Exploring a nanobody interface with a carbon storage regulator

The target is a carbon storage regulator from an unclassified Caudoviricetes virus, possibly just one domain of the protein. The binder is a nanobody (VHH) of 125 residues.

Target sequence: MLVFHRKSGQGAEIKHKVSGRTYSIDYMYLEGNGAHLRINNVEIKRQLNRPFYLDEDEEVMVVPIQKDSSFRLGIDASKSVWNIRRKEVAETVATKPQMN

Starting nanobody: QVQLVESGGGVVQTGDSLMLSCTVSGHAVSKSNMGWFRQTPRKQREFVAAIGNLSGDLIYGNSVKGRFTVSRDNAKNMVYLRMNSLKPEDTAVYFCAVILYVVDPNPPESRVDYWGQGTQVTVSS

Here is the predicted structure of the unmutated complex.
Amino acid sequence: MLVFHRKSGQGAEIKHKVSGRTYSIDYMYLEGNGAHLRINNVEIKRQLNRPFYLDEDEEVMVVPIQKDSSFRLGIDASKSVWNIRRKEVAETVATKPQMN
Amino acid sequence: QVQLVESGGGVVQTGDSLMLSCTVSGHAVSKSNMGWFRQTPRKQREFVAAIGNLSGDLIYGNSVKGRFTVSRDNAKNMVYLRMNSLKPEDTAVYFCAVILYVVDPNPPESRVDYWGQGTQVTVSS
């Protein structure tokens, strides 16, 4: 699986090589046992260190990982089918207050 | 309802080869990271090998790299561990596992979702 160290506002792009279907993931902030992510402009909260699928066909799996004080985005998908790259959006910060 | 049943363990000599099999029920091996851990007495379980569910990436623990090969058969819902050039240090109980994710060659036991029952491998001098 590919793993990217990410700061708030940074993310990854997962793009199907043939169809061009794209998942854009932004890491926003941590809250309790979860991470707030924006996926194709839809904000969701997912449990840390637990994998989930981006798609109904279960072709792309994501794991929001916290280790120590560091956030990492884990992505598992077939590299023959999907292009996976990091995105650098250093100034995009979540608008919600940081509570912890 | 997830069951992992290992087979193929036994007593062998130093330098021998052995193949372990893991029969999985209640879960598709193609939909998770599948792998192997091993345990000696008085130690925590040590990562041996894994195969990534979607990427197909092969990850090996440093002590077995170059000697062991992990593979799967999605049609039979089975996972394999081929162990070559066996050493007395490879003596352990080997566990098949469903692994939540693998990012390095030393994932902790807490990364495992489901464990098999284990099979004993004993390598004589």

The site spans strand residues of the target, including V3, M61, V63, I65 and D76, and loop residues, including M1, N49, Y53, E58 and K79. Numbering runs sequentially along each chain, with no antibody scheme. Every structure and binding outcome here is computed rather than measured.

Each trial makes one change to the parent, meaning the best design so far. Changed residues always belong to the nanobody.

1. Problem: Would A28T, in CDR1, help or hurt the predicted interaction? Solution: Neither, really, so the parent stays. Threonine adds a hydroxyl and some bulk, but neither it nor alanine keeps steady contact with the target, which probably explains the indifference.

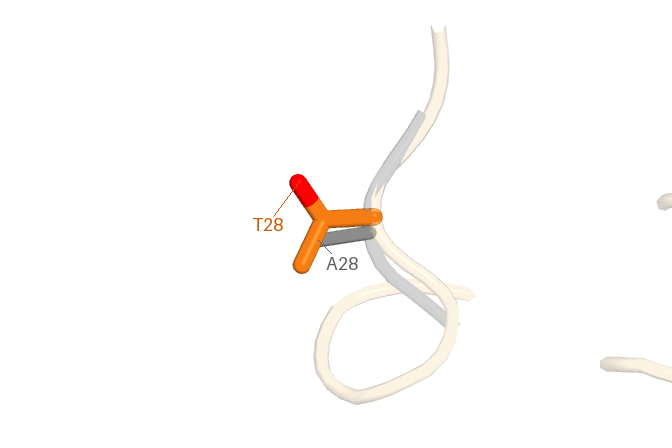
A28T, with no target residue near enough to draw; close-ups show the old side chain in gray, the new one in orange and target residues in blue. In every panel, a dashed line is a polar contact in that particular model; the text counts only contacts that most of the models share.

2. Problem: Where does L54I, in CDR2, stand relative to the parent in predicted binding? Solution: About level, and leucine is kept. Both isomers nestle against the target's E59, V60, M61, D76 and A77, so this patch seems to accept either branching pattern. A salt bridge also appears between the nanobody's D113 and the target's R50, with no net benefit.

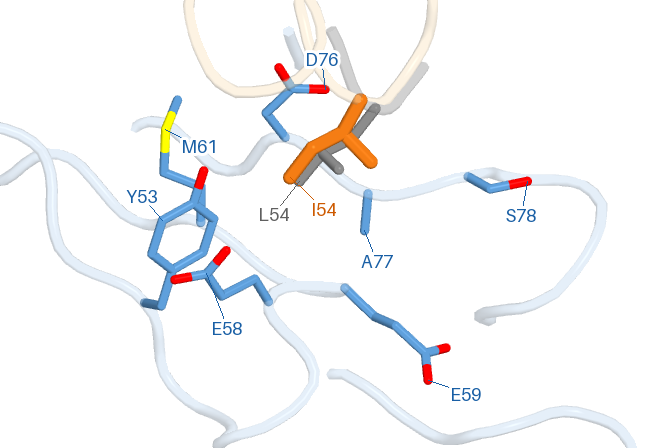
L54I among target residues Y53, E58, E59, M61, D76, A77 and S78.

3. Problem: If S55K were made in CDR2, would binding suffer? Solution: Yes, predicted binding suffers, and the change is dropped. Serine holds the target's D76 through both backbone and side-chain hydrogen bonds. Lysine might seem a natural partner for an aspartate, but the variant cannot be placed with confidence. A long side chain may be unable to reproduce serine's close fit.

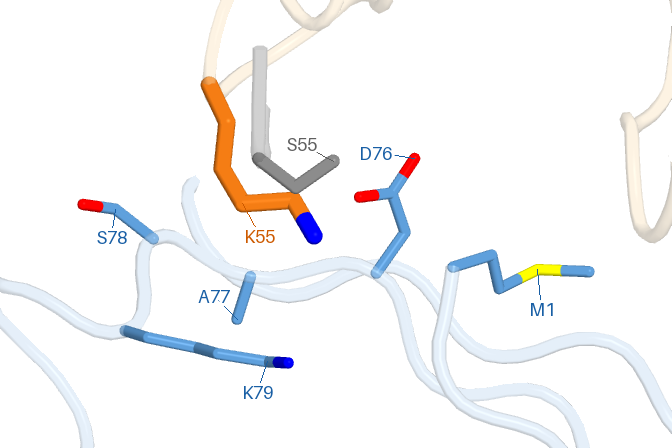
S55K with target residues M1, D76, A77, S78 and K79.

4. Problem: Is N53Q, in CDR2, expected to keep, gain or lose binding? Solution: It is likely to gain, and becomes the parent. Asparagine only grazes the target's Y53 and D76. Glutamine carries the same amide one carbon farther out, apparently enough to hydrogen bond with that tyrosine. The nanobody's L54 also gains a backbone hydrogen bond to target D76, while its L100 eases away from target P51.

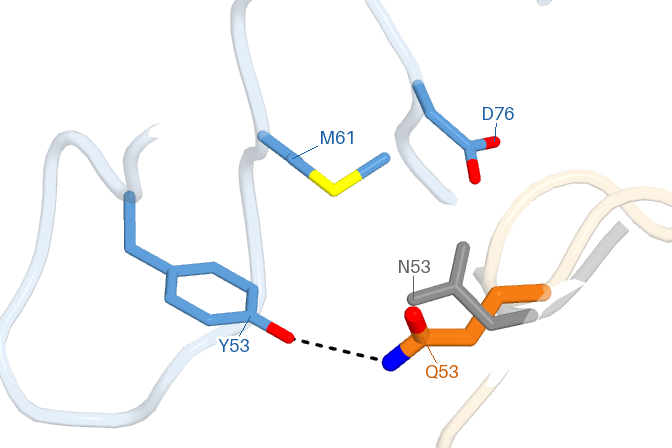
N53Q with target residues Y53, M61 and D76.

5. Problem: Does D57G, in CDR2, help or hurt the modelled interaction? Solution: It hurts badly, so aspartate stays. In the parent, it forms a salt bridge with the target's K79 and a hydrogen bond to the backbone of target M1. Glycine has no side chain for such work and may also loosen the loop. No reliable binding arrangement emerges for the variant.

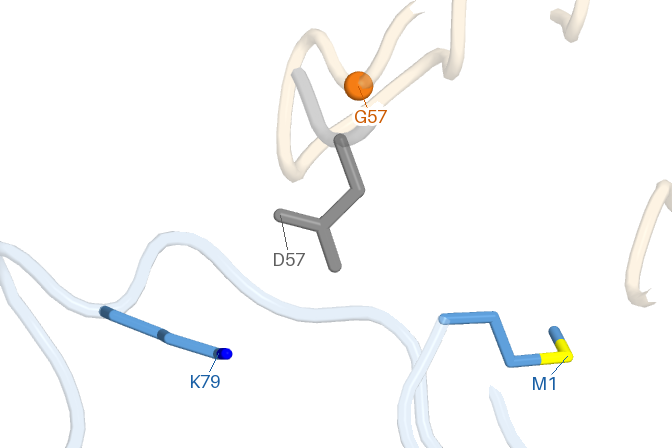
D57G with target residues M1 and K79.

6. Problem: How does V102I, in CDR3, compare with the parent? Solution: It falls behind in predicted binding and is set aside. Valine and isoleucine both merely brush the target's M1, but the nanobody's neighbouring V103 loses its packing against that methionine. The extra carbon may disturb the loop while gaining nothing itself.

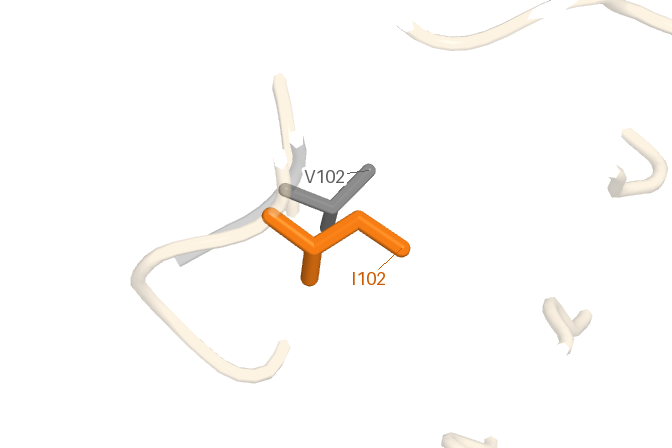
V102I, with no target residue close enough to be shown.

7. Problem: Would binding suffer with Q53S, in CDR2? Solution: Yes, it is predicted to weaken, and glutamine remains. The shorter serine trades the hydrogen bond to the target's Y53 for one to target D76, while the nanobody's K31 picks up a backbone hydrogen bond to the tyrosine. The contacts alone do not explain why this exchange is unfavorable.

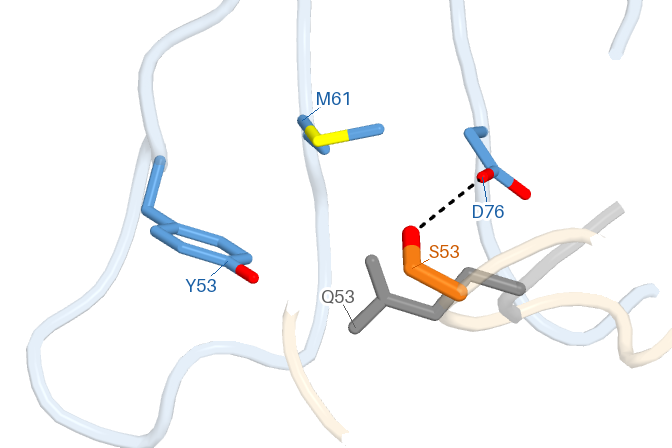
Q53S with target residues Y53, M61 and D76.

8. Problem: Should we expect Y101I, in CDR3, to keep, gain or lose binding? Solution: It is likely to lose, so tyrosine stays. The ring lies across the target's M1, N49, P51, V63 and I65, and the residue also hydrogen bonds to N49. Isoleucine, smaller and without a hydroxyl, retains only the packing with N49 and V63. Elsewhere, the nanobody's L100 regains target P51, but its L54 loses target E59, its V103 loses target M1, and its D104 loses a salt bridge to target K67. The broad ring seems to help seat the whole interface.

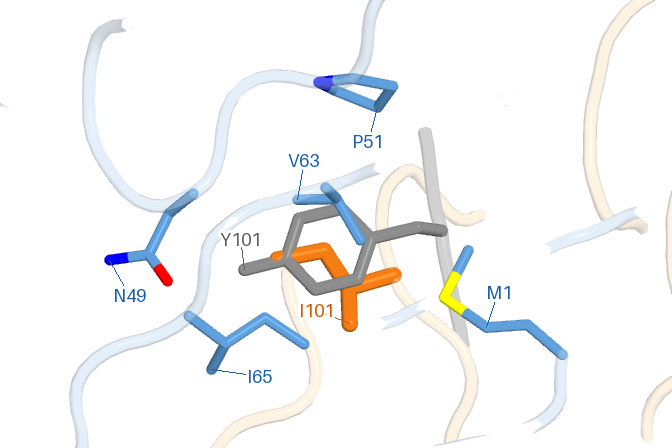
Y101I among target residues M1, N49, P51, V63 and I65.

9. Problem: Would Q53K, in CDR2, help or hurt? Solution: It hurts predicted binding severely and is discarded. Glutamine's neutral amide hydrogen bonds to the target's Y53, whereas the lysine variant has no trustworthy placement. Although the target's E58 and D76 are nearby, a long, charged side chain may be hard to accommodate beside Y53 and M61 of the target.

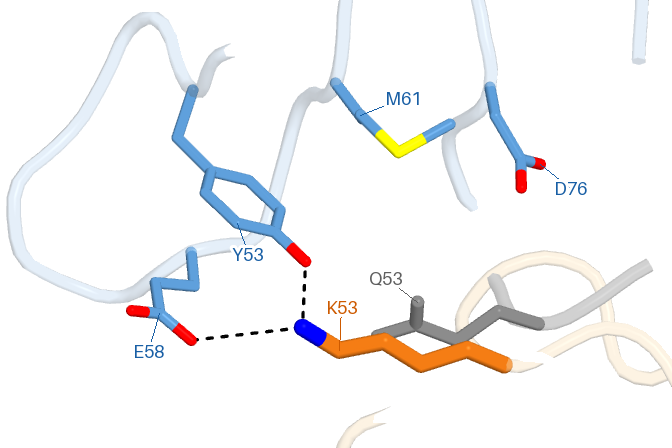
Q53K with target residues Y53, E58, M61 and D76.

10. Problem: Where does S55L, in CDR2, stand against the parent? Solution: Far behind in predicted binding, so serine stays. Leucine replaces the hydroxyl that bonds to the target's D76 with a bulky, greasy group, and the resulting complex is too uncertain to interpret. Since lysine also falls short here, the likely requirement is a small hydrogen-bonding residue.

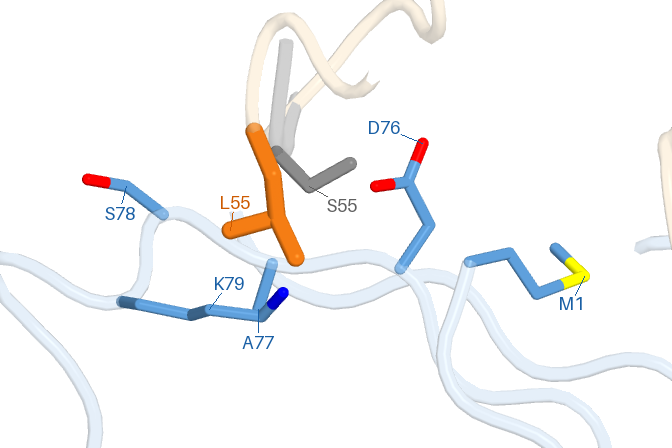
S55L laid onto the parent's pose, with target residues M1, D76, A77, S78 and K79.

11. Problem: If V103A were made in CDR3, would binding suffer? Solution: No, predicted binding actually improves, and this becomes the parent. Valine presses against the target's M1, V3 and I65, while alanine only skims them. Lighter contact does not itself explain the gain, though a smaller side chain might let the loop settle with less strain.

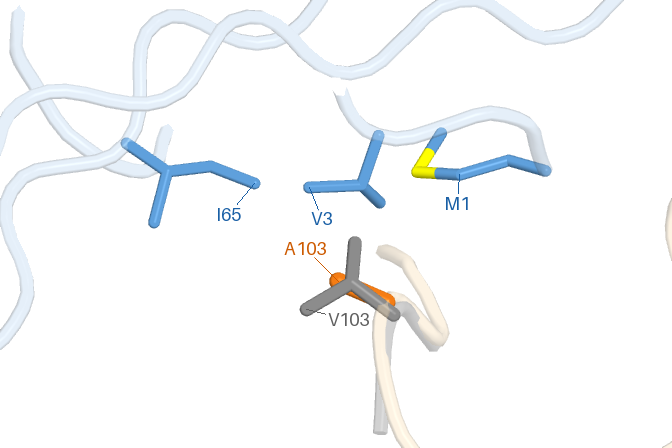
V103A with target residues M1, V3 and I65.

12. Problem: Is G52M, in CDR2, expected to keep, gain or lose binding? Solution: A gain is likely, and the change is carried forward. Glycine makes only glancing contact with the target's D76. Methionine rests against both D76 and M1 of the target, suggesting that its flexible, nonpolar side chain fills space that glycine leaves empty.

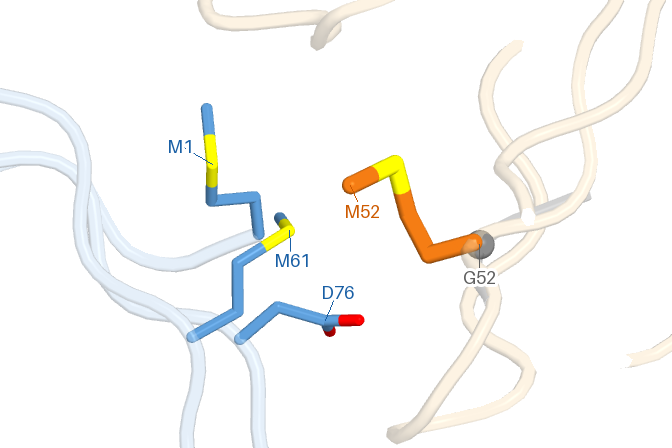
G52M with target residues M1, M61 and D76.

13. Problem: Does L100I, in CDR3, help or hurt the computed interaction? Solution: Neither to speak of, and leucine stays. It sits at the fringe of the target's R50 and P51, while isoleucine fits more closely against P51. That small nonpolar contact appears to count for little.

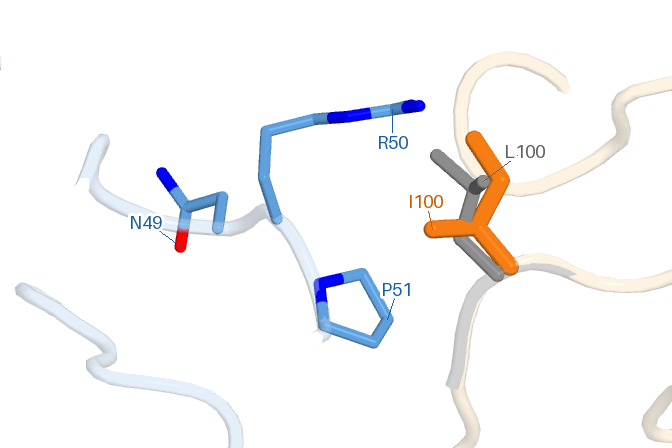
L100I with target residues N49, R50 and P51.

14. Problem: How does V102L, in CDR3, stand relative to the parent? Solution: Behind it in predicted binding, so valine is retained. Both residues make only faint contact with the target's M1, leaving the loss unexplained at the interface. With isoleucine also worse, the loop itself may prefer the smaller valine.

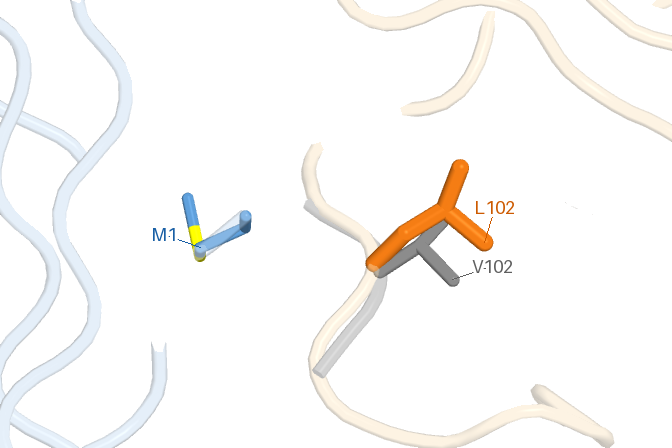
V102L beside target residue M1.

15. Problem: Would binding suffer with K31R, in CDR1? Solution: No, it is predicted to hold steady, and the parent is unchanged. Lysine and arginine each form a salt bridge with the target's E58. Either long, positive side chain seems able to serve this acidic partner.

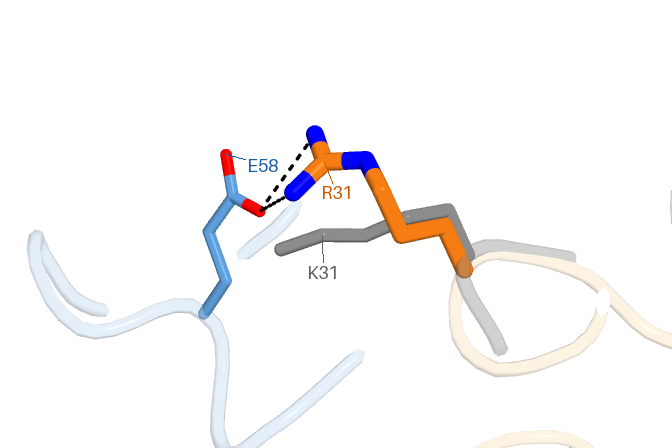
K31R beside target residue E58.

16. Problem: Is S55R, in CDR2, likely to keep, gain or lose binding? Solution: It is expected to lose a great deal and is not adopted. In place of serine's hydrogen bonds to the target's D76, arginine forms a salt bridge there, hydrogen bonds to the backbone of target A77 and leans on A77 and S78. However, the nanobody's L54 loses its packing with target M61, and its D57 loses the salt bridge to target K79. Making room for a large residue probably displaces the loop, which would also fit the lysine and leucine results.

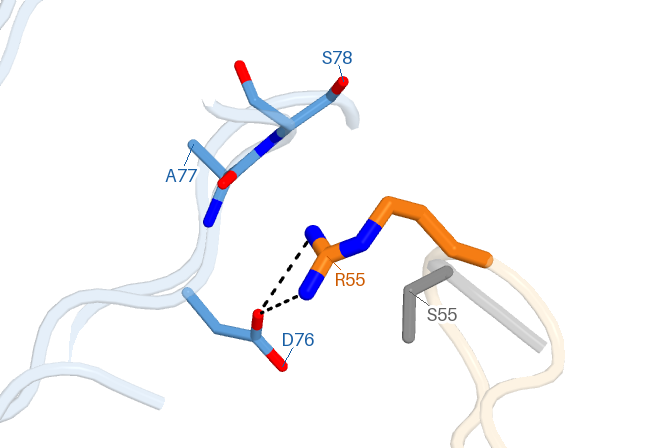
S55R with target residues D76, A77 and S78, the parent laid onto the variant's pose.

17. Problem: Would Q53A, in CDR2, help or hurt predicted binding? Solution: Neither, really, so glutamine is kept. Alanine gives up the hydrogen bond to the target's Y53 and scarcely reaches target D76, and the nanobody's K31 loses its salt bridge to target E58. The contacts do not explain why this costs so little. Glutamine's hydrogen bond appears dispensable, at least in this parent, which has gained M52 and A103 since serine and lysine were tried.

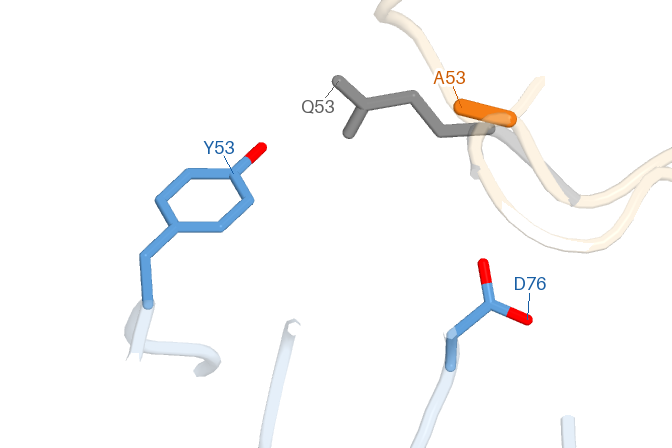
Q53A with target residues Y53 and D76.

The best design combines N53Q, V103A and G52M. Its predicted binding is far better than that of the starting nanobody, and its interface is modelled with confidence.

Final nanobody: QVQLVESGGGVVQTGDSLMLSCTVSGHAVSKSNMGWFRQTPRKQREFVAAIMQLSGDLIYGNSVKGRFTVSRDNAKNMVYLRMNSLKPEDTAVYFCAVILYVADPNPPESRVDYWGQGTQVTVSS

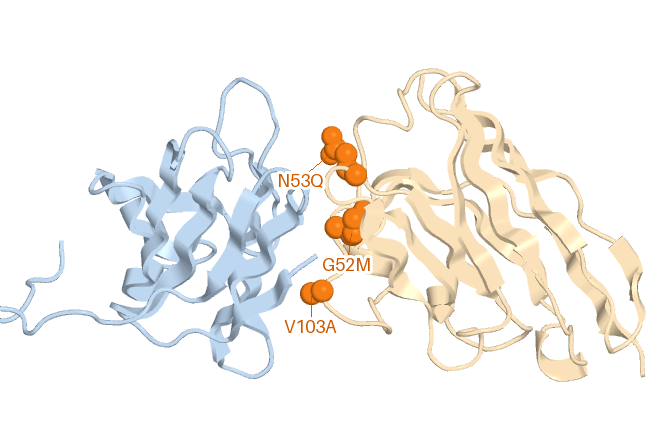
The final complex, with the target in pale blue, the nanobody in pale orange and side chains that differ from the start as orange spheres.

So what does this target want? The predictions favor a CDR2 fitted closely around the target's D76. On the nanobody, that means methionine at 52 to reach target M1, leucine or isoleucine at 54 against the stretch from target E59 to M61, and a small serine at 55 to hydrogen bond with D76. Aspartate at 57 is favored for its salt bridge to target K79, even though it lies near the like charge of D76 in the final model. At nanobody position 53, glutamine does well and alanine matches it in the later parent, while asparagine, serine and especially lysine fare worse.

In CDR3, the predictions favor a broad tyrosine at 101, covering the target's M1, V63 and I65 and hydrogen bonding to its N49. Compact neighbours suit it, with valine at 102 and alanine at 103. The nanobody's D104 pairs with target K67, though no trial changes it. In CDR1, either lysine or arginine at 31 meets target E58, and the conservative changes at nanobody positions 28 and 100 make little difference.

The models argue against large residues at nanobody position 55, lysine at 53, glycine at 57, isoleucine in place of Y101 and added bulk at 102. They also caution against judging a change by its new contacts alone: arginine at 55 gains a salt bridge yet loses predicted binding, while alanine at 103 touches less and comes out ahead.